Minibinder variants against a VapC family toxin

The target was a type II toxin-antitoxin system VapC family toxin from a Gammaproteobacteria bacterium.

Target sequence: MFAIDTNVLIRYLVNDDAAQGARARALVEREHVWVSKTVVLESAWVLEAVYGFSRKDVITALEAFFGLATVQVEDEAVVARALACARAGMDVADALHVAGTPAEAEAFLTFDRALARSRPKSPRVQLVP

Starting binder: SIPEFDEEEHTIVFTLLQVNVALRQAKKELKEVLDDGSVENRAQRIRDLRALIKSLRPQRVDINARYAAETAAMAAAQ

Here is the predicted structure of the unmutated complex.
């Protein structure tokens, strides 16, 4: 099993470098690969900010990649919840931060009024007093 | 949990990304070559880029239609 960085993931998805795209595909077809939550975050940002894909298309592409038989993602349940929240309109970074909050935390605190109004079932999201 | 994708759905999603990036990059490169008369092998590059764009446009139309049909089918099933 190999951990992969953001560039390997992006080359697989967008194939904008023929040599690196072919090598990324060969890797994912033959080997088990592991993706960290920070690579998930960076990949989402790159696809949206650099490649100009809509948030909905970015989330679908990431879900399709993580659904491949050879691909494992760090804290899969956390990542899945984050991507579902992001599809519903939450910023991807916020979704990952909120979904990654430990169960023992009393709340996720923020200055962002829109985020506090999102009111996910868990964790509780509140403005800083 | 991560949604299940069958082989056709994976192909549609990945092709959508790849065709859109390829078309945007080819158009951007063509504009740059047209704007710079000092480019090496300029006439050949323009011909190759125009041929590439011509081949990619119907692929983009097809993949956008297939992608829209898949997302509509999933929404109707809910």

All structures here, and all gains, losses and ties in binding, were computed rather than measured.

Trial 1 made the binder mutations Ile2→Leu and Gln25→Met. Ile2, in the N-terminal loop, lay against target Glu63, Phe66, Glu76 and Ala80, while Gln25 in helix 1 grazed target Asp16. The pair was predicted to benefit binding and was carried forward. Leu2 kept only Glu76 and Ala80, and Met25 settled against Asp16. Neither mutation could be credited from this trial alone.

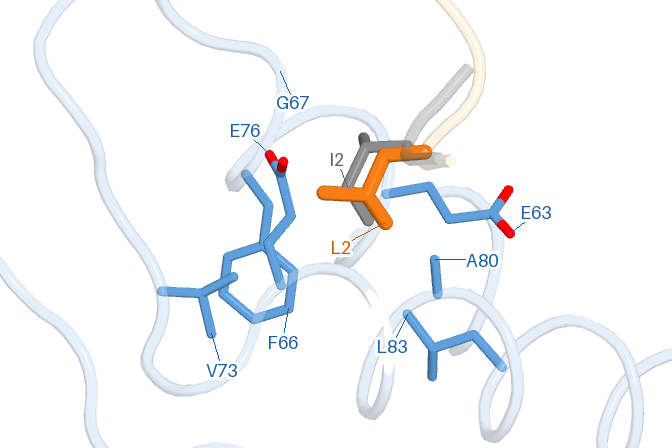
Binder Ile2→Leu near target Glu63, Phe66, Glu76 and Ala80, with the old side chain gray, the new one orange and target residues blue. Here and below, any dashes link polar atoms that lie close in one sampled model; the text goes by what most predictions agree on, which may be fewer bonds.

Trial 2 tested Val13→Thr in helix 1, where valine touched target Thr60, Ala61 and Ala64. It left a much weaker predicted binder and was dropped. The variant could not be placed reliably, possibly because a hydroxyl was costly to bury in this version of the interface.

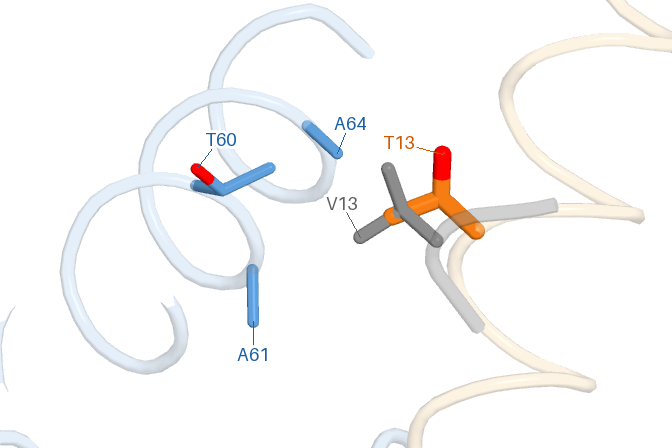
Binder Val13→Thr with target Thr60, Ala61 and Ala64.

Trial 3 made Leu17→Ile in helix 1, where leucine met target Leu13, Phe53 and Ala61. The computed consequence was greatly weakened binding. No dependable complex emerged. Isoleucine is as large as leucine but branches nearer the backbone, which may have spoiled the fit.

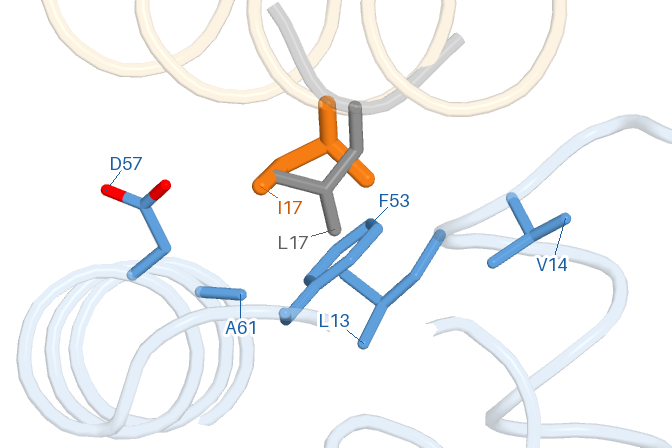
Binder Leu17→Ile with target Leu13, Val14, Phe53 and Ala61.

Trial 4 introduced Val21→Ile a turn further along, where valine rested on target Val14, Asp16, Tyr51 and Phe53. The prediction flagged it as probably far looser than the running best. Its bound position was uncertain, perhaps because there was little room for an added methyl group.

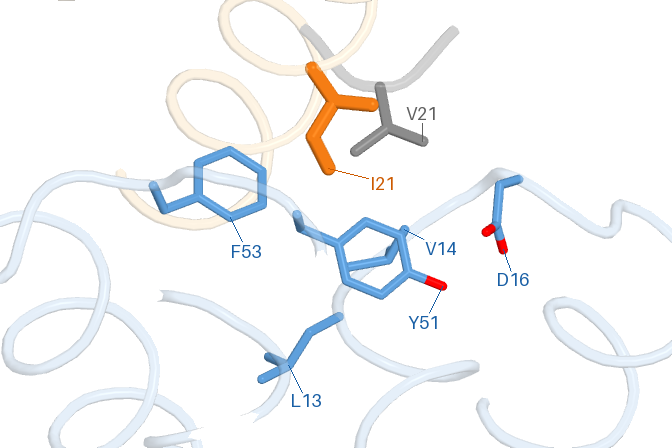
Binder Val21→Ile with target Val14, Asp16, Tyr51 and Phe53.

Trial 5 combined Tyr67→Leu and Thr71→Ile in helix 2. Tyr67 hydrogen-bonded to target Asp57 and leaned on it and Thr60, while Thr71 brushed target Lys56. The changes sharply decreased predicted affinity. Leu67 scarcely reached Asp57 and Ile71 stayed marginal, so losing tyrosine's reach and hydroxyl was a plausible cause, though it was not isolated.

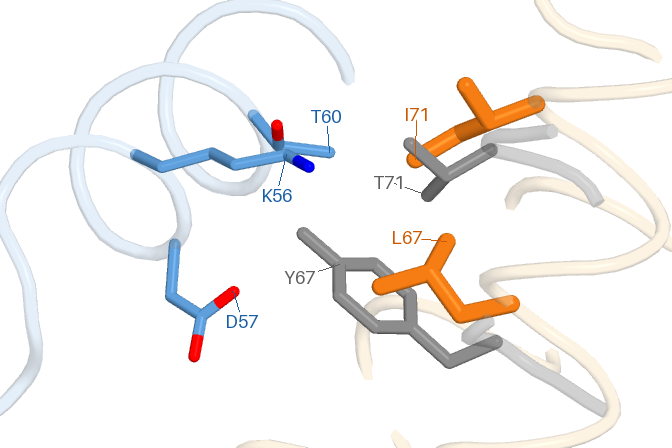
Binder Tyr67→Leu and Thr71→Ile with target Lys56, Asp57 and Thr60.

Trial 6 paired Leu2→Arg with Phe14→Tyr. Leu2 touched target Glu76 and Ala80, and Phe14 in helix 1 sat among target Tyr12, Leu13, Ala64, Phe65 and Leu68. The modelled interaction lost much of its strength against the running best. No convincing arrangement was found. A hydroxyl may have suited that nonpolar pocket poorly, but the arginine could also have contributed.

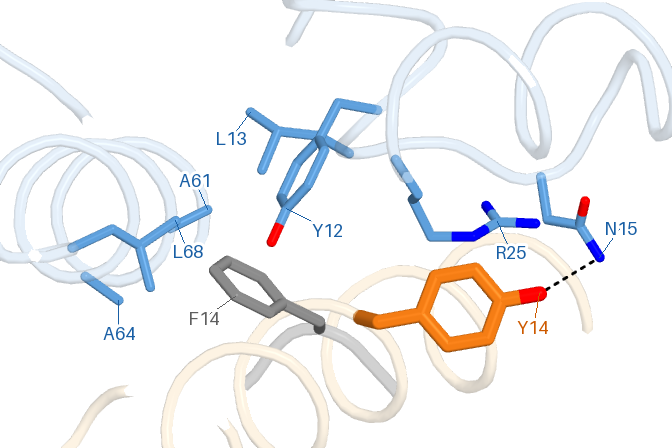
Binder Phe14→Tyr with target Tyr12, Leu13, Ala64 and Leu68.

Trial 7 applied Leu17→Arg to the leucine facing target Leu13, Phe53 and Ala61. It was predicted to be highly detrimental to binding. The binder had no trustworthy placement, consistent with forcing a long, charged side chain into a close-fitting hydrophobic site.

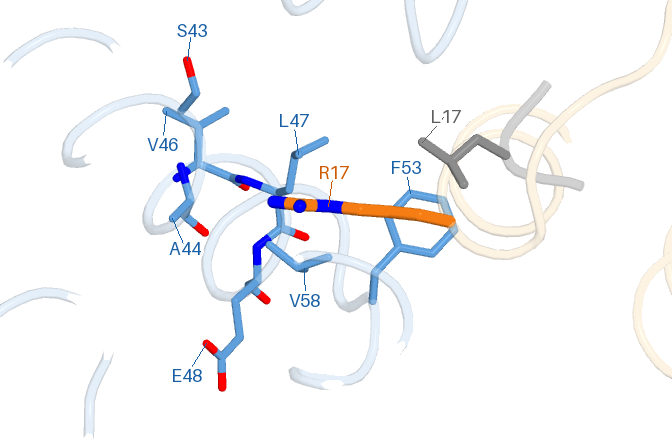
Binder Leu17→Arg, overlaid on the earlier design's pose, with target Ser43, Val46, Leu47, Phe53 and Val58.

Trial 8 made Phe5→Ala in the loop, where the ring covered target Thr60, Glu63 and Ala64. This left a binder expected to be far weaker. Its contacts could not be assigned with confidence; presumably a methyl group could not replace the ring's broad cover of the target helix.

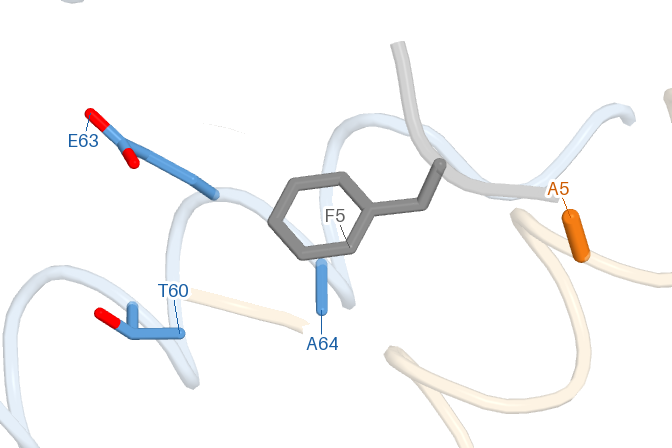
Binder Phe5→Ala, overlaid on the earlier design's pose, with target Thr60, Glu63 and Ala64.

Trial 9 joined Phe14→Trp, in the pocket around target Tyr12 and Phe65, with Tyr67→Asp, at the hydrogen bond to target Asp57. The predicted consequence was severely weakened binding. No reliable binding mode remained. The larger ring may have crowded the pocket, the new carboxylate may have repelled Asp57, or both.

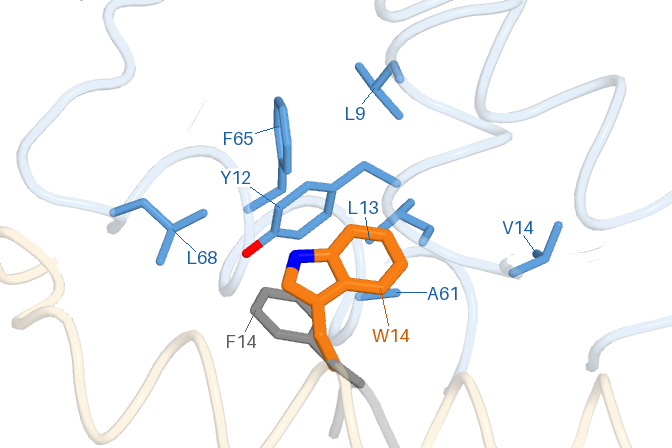
Binder Phe14→Trp, overlaid on the earlier design's pose, with target Tyr12, Leu13, Phe65 and Leu68.

Trial 10 tested Leu16→Phe in helix 1, where leucine only skimmed target Asp57. It was flagged in the prediction as probably much tighter, and became the running best. Phe16 lay against target Phe53 and Asp57, although binder Val13 lost touch with target Ala61. The ring likely filled unused space beside an aromatic partner.

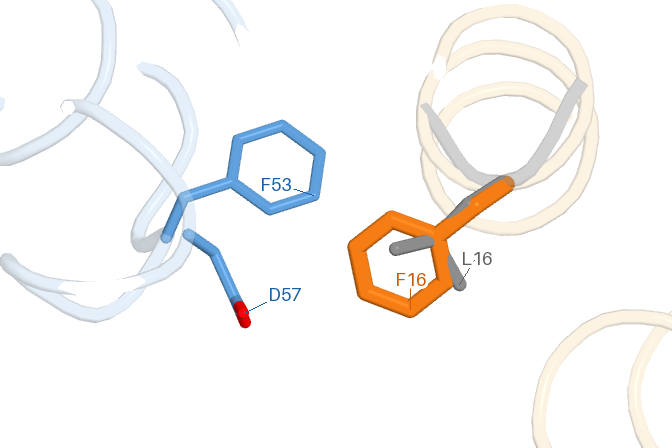
Binder Leu16→Phe with target Phe53 and Asp57.

Trial 11 made the reversion Leu2→Ile, where leucine contacted target Glu76 and Ala80. The change did not appreciably alter computed affinity, and Leu2 stayed. Isoleucine regained target Glu63 and Phe66 to no evident benefit, suggesting that either aliphatic residue served.

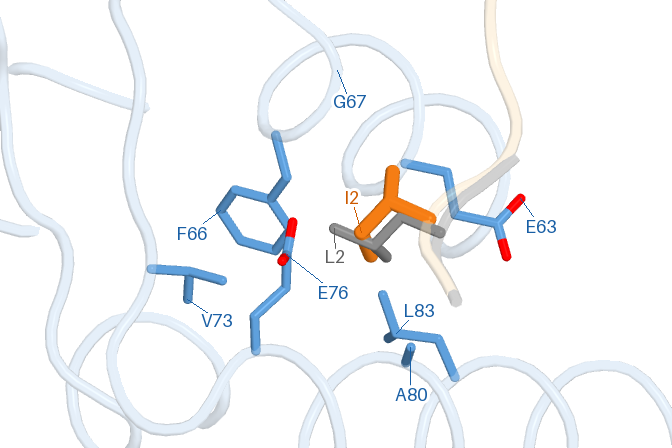
Binder Leu2→Ile with target Glu63, Phe66, Glu76 and Ala80.

Trial 12 combined Arg24→Lys, Met25→Gln and Glu70→Met. Arg24 hydrogen-bonded to the backbone of target Tyr51, Met25 rested on target Asp16, and Glu70 in helix 2 had no lasting target contact. The modelled interaction gained strength over the running best, and all three were kept. Lys24 only grazed target Tyr51 and Gly52, and Met70 brushed target Thr60. Gln25 hydrogen-bonded to Asp16, and binder Gln18 gained a bond to the backbone of target Leu13. These bonds may have outweighed the one lost, but no mutation was tested separately.

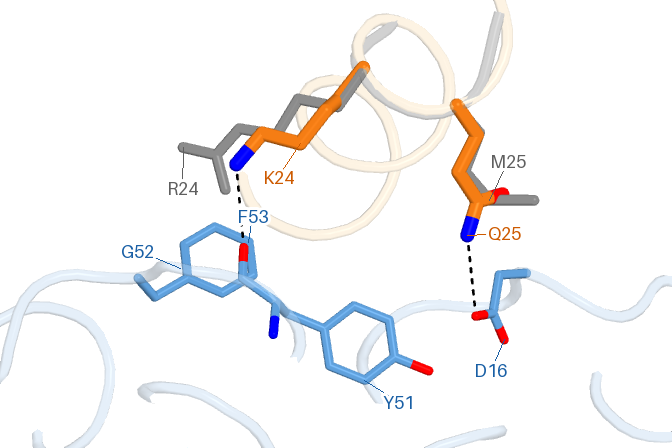
Binder Arg24→Lys and Met25→Gln with target Asp16, Tyr51, Gly52 and Phe53.

Trial 13 made Leu2→Lys, Leu17→Ile and Val21→Leu. Leu2 met target Glu76 and Ala80, Leu17 met target Leu13, Phe53 and Ala61, and Val21 met target Val14, Tyr51 and Phe53. The set was predicted to be detrimental to binding. Lys2 moved to target Gly67 and bonded to the Phe66 backbone, Ile17 traded Leu13 for Val14, and binder Val13 regained Ala61. Binder Leu21 and Phe16 both lost Phe53, so poorer packing around that ring was a possible cause.

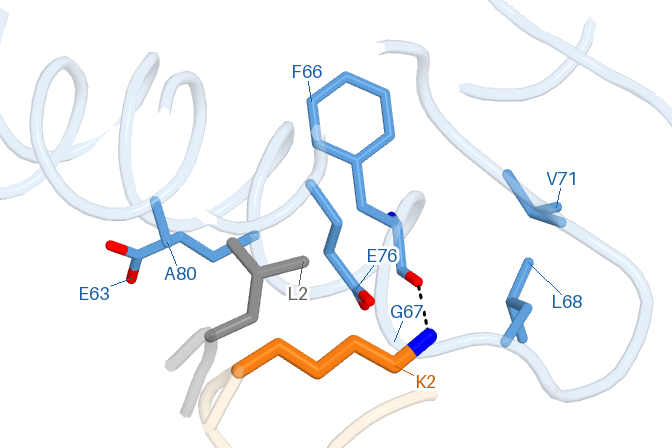
Binder Leu2→Lys with target Phe66, Gly67, Glu76 and Ala80.

Trial 14 grouped Ser1→Asn, Val13→Thr and Ile53→Thr. Ser1 lightly touched target Ala80, Val13 sat on target Thr60 and Ala64, and Ile53 made no persistent target contact. They left a predicted binder about as good as the running best, and were not adopted. Contacts were essentially unchanged, with threonine mimicking valine's shape. The contacts did not explain the contrast with trial 2, though the mutations kept since then may have made the interface more tolerant.

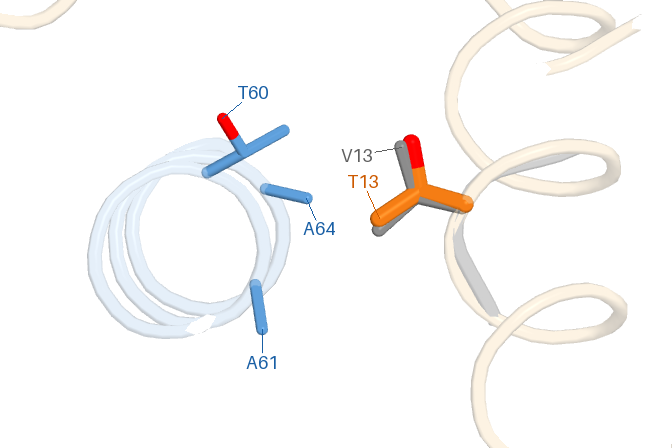
Binder Val13→Thr with target Thr60, Ala61 and Ala64.

Trial 15 tested Phe14→His in the pocket of target Tyr12, Leu13, Ala64, Phe65 and Leu68. The change decreased predicted affinity. His14 retained only Tyr12, and binder His10 and Gln18 lost their bonds to the backbone of target Ala64 and Leu13, respectively. Binder Leu2 and Asn20 picked up contacts, but the smaller, more polar ring probably left the pocket underfilled.

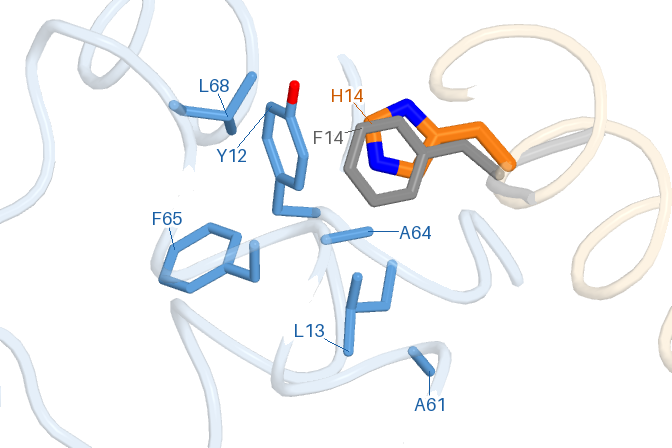
Binder Phe14→His with target Tyr12, Leu13, Ala64, Phe65 and Leu68.

Trial 16 combined Ser1→Asn, Gln18→Asn and Gln25→Met. Ser1 grazed target Ala80, Gln18 bonded to the backbone of target Tyr12 and Leu13 while lying along Val14 and Asn15, and Gln25 bonded to target Asp16. The computed interaction lost strength against the running best. Asn1 stayed peripheral, Asn18 bonded to the Asn15 backbone instead, and Met25 touched Asp16 without a hydrogen bond. The shorter reach at position 18 or the missing amide at 25 could have been responsible.

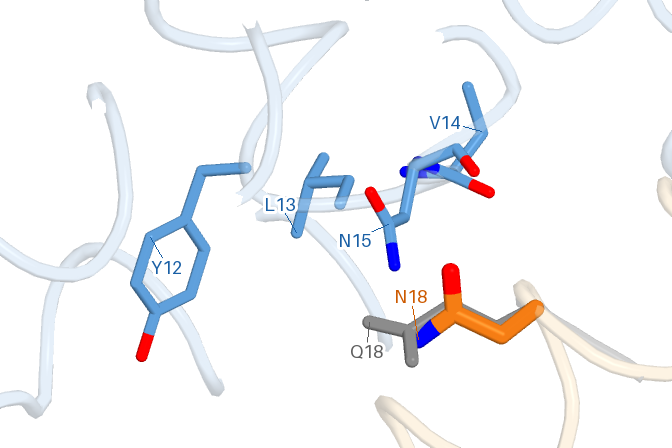
Binder Gln18→Asn with target Tyr12, Leu13, Val14 and Asn15.

Trial 17 made Phe16→Ile, where the ring lay against target Phe53 and Asp57. It was predicted to harm binding greatly. Ile16 held no consistent contact with the target, although binder Val13 recovered target Ala61. Like leucine, isoleucine apparently lacked the reach and flat face to engage Phe53.

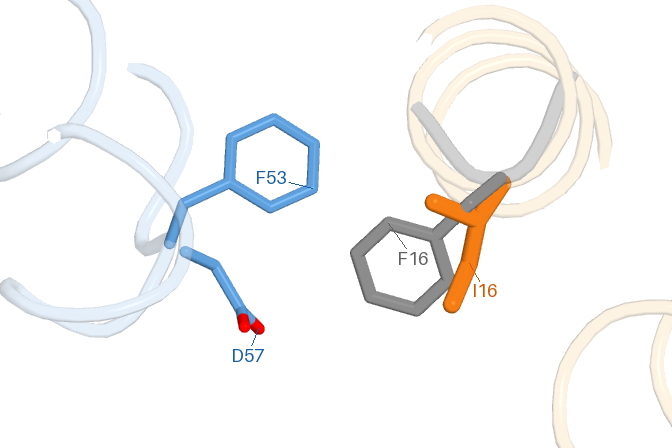
Binder Phe16→Ile with target Phe53 and Asp57.

The best design overall came from trial 12. It differed from the start by Ile2→Leu, Leu16→Phe, Arg24→Lys and Glu70→Met, had a confidently modelled interface, and was predicted to bind far better.

Final binder: SLPEFDEEEHTIVFTFLQVNVALKQAKKELKEVLDDGSVENRAQRIRDLRALIKSLRPQRVDINARYAAMTAAMAAAQ

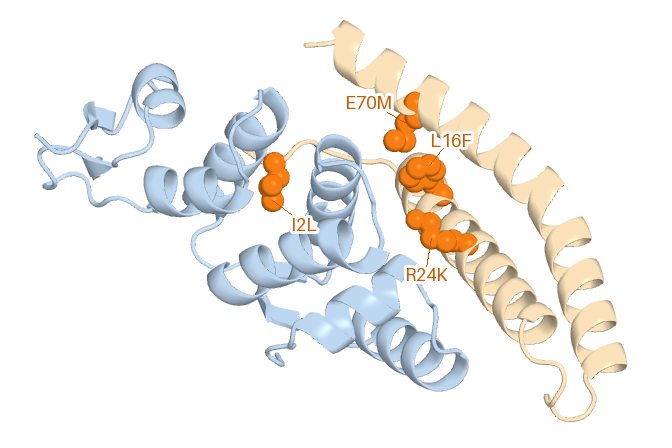
The whole final complex, with the target pale blue, the binder pale orange and side chains that differ from the start as orange spheres.

The predictions favored a closely fitted hydrophobic face on binder helix 1: Phe14 in the pocket around target Tyr12, Leu13 and Phe65, and Phe16, Leu17 and Val21 around target Phe53. Beside it they favored aromatic rings, with binder Phe5 over target Thr60, Glu63 and Ala64 and binder Tyr67 bonded to target Asp57. Long amides at binder positions 18 and 25 suited the target's Tyr12 and Leu13 backbone and its Asp16, though the evidence at 18, 25 and 67 came from combined mutations. Binder position 2 accepted leucine or isoleucine, and valine was safer than threonine at 13. The predictions argued against removing the binder's rings at 5 or 16, adding polarity or bulk at 14, putting a charge at 17, or reshaping 17 or 21 even conservatively.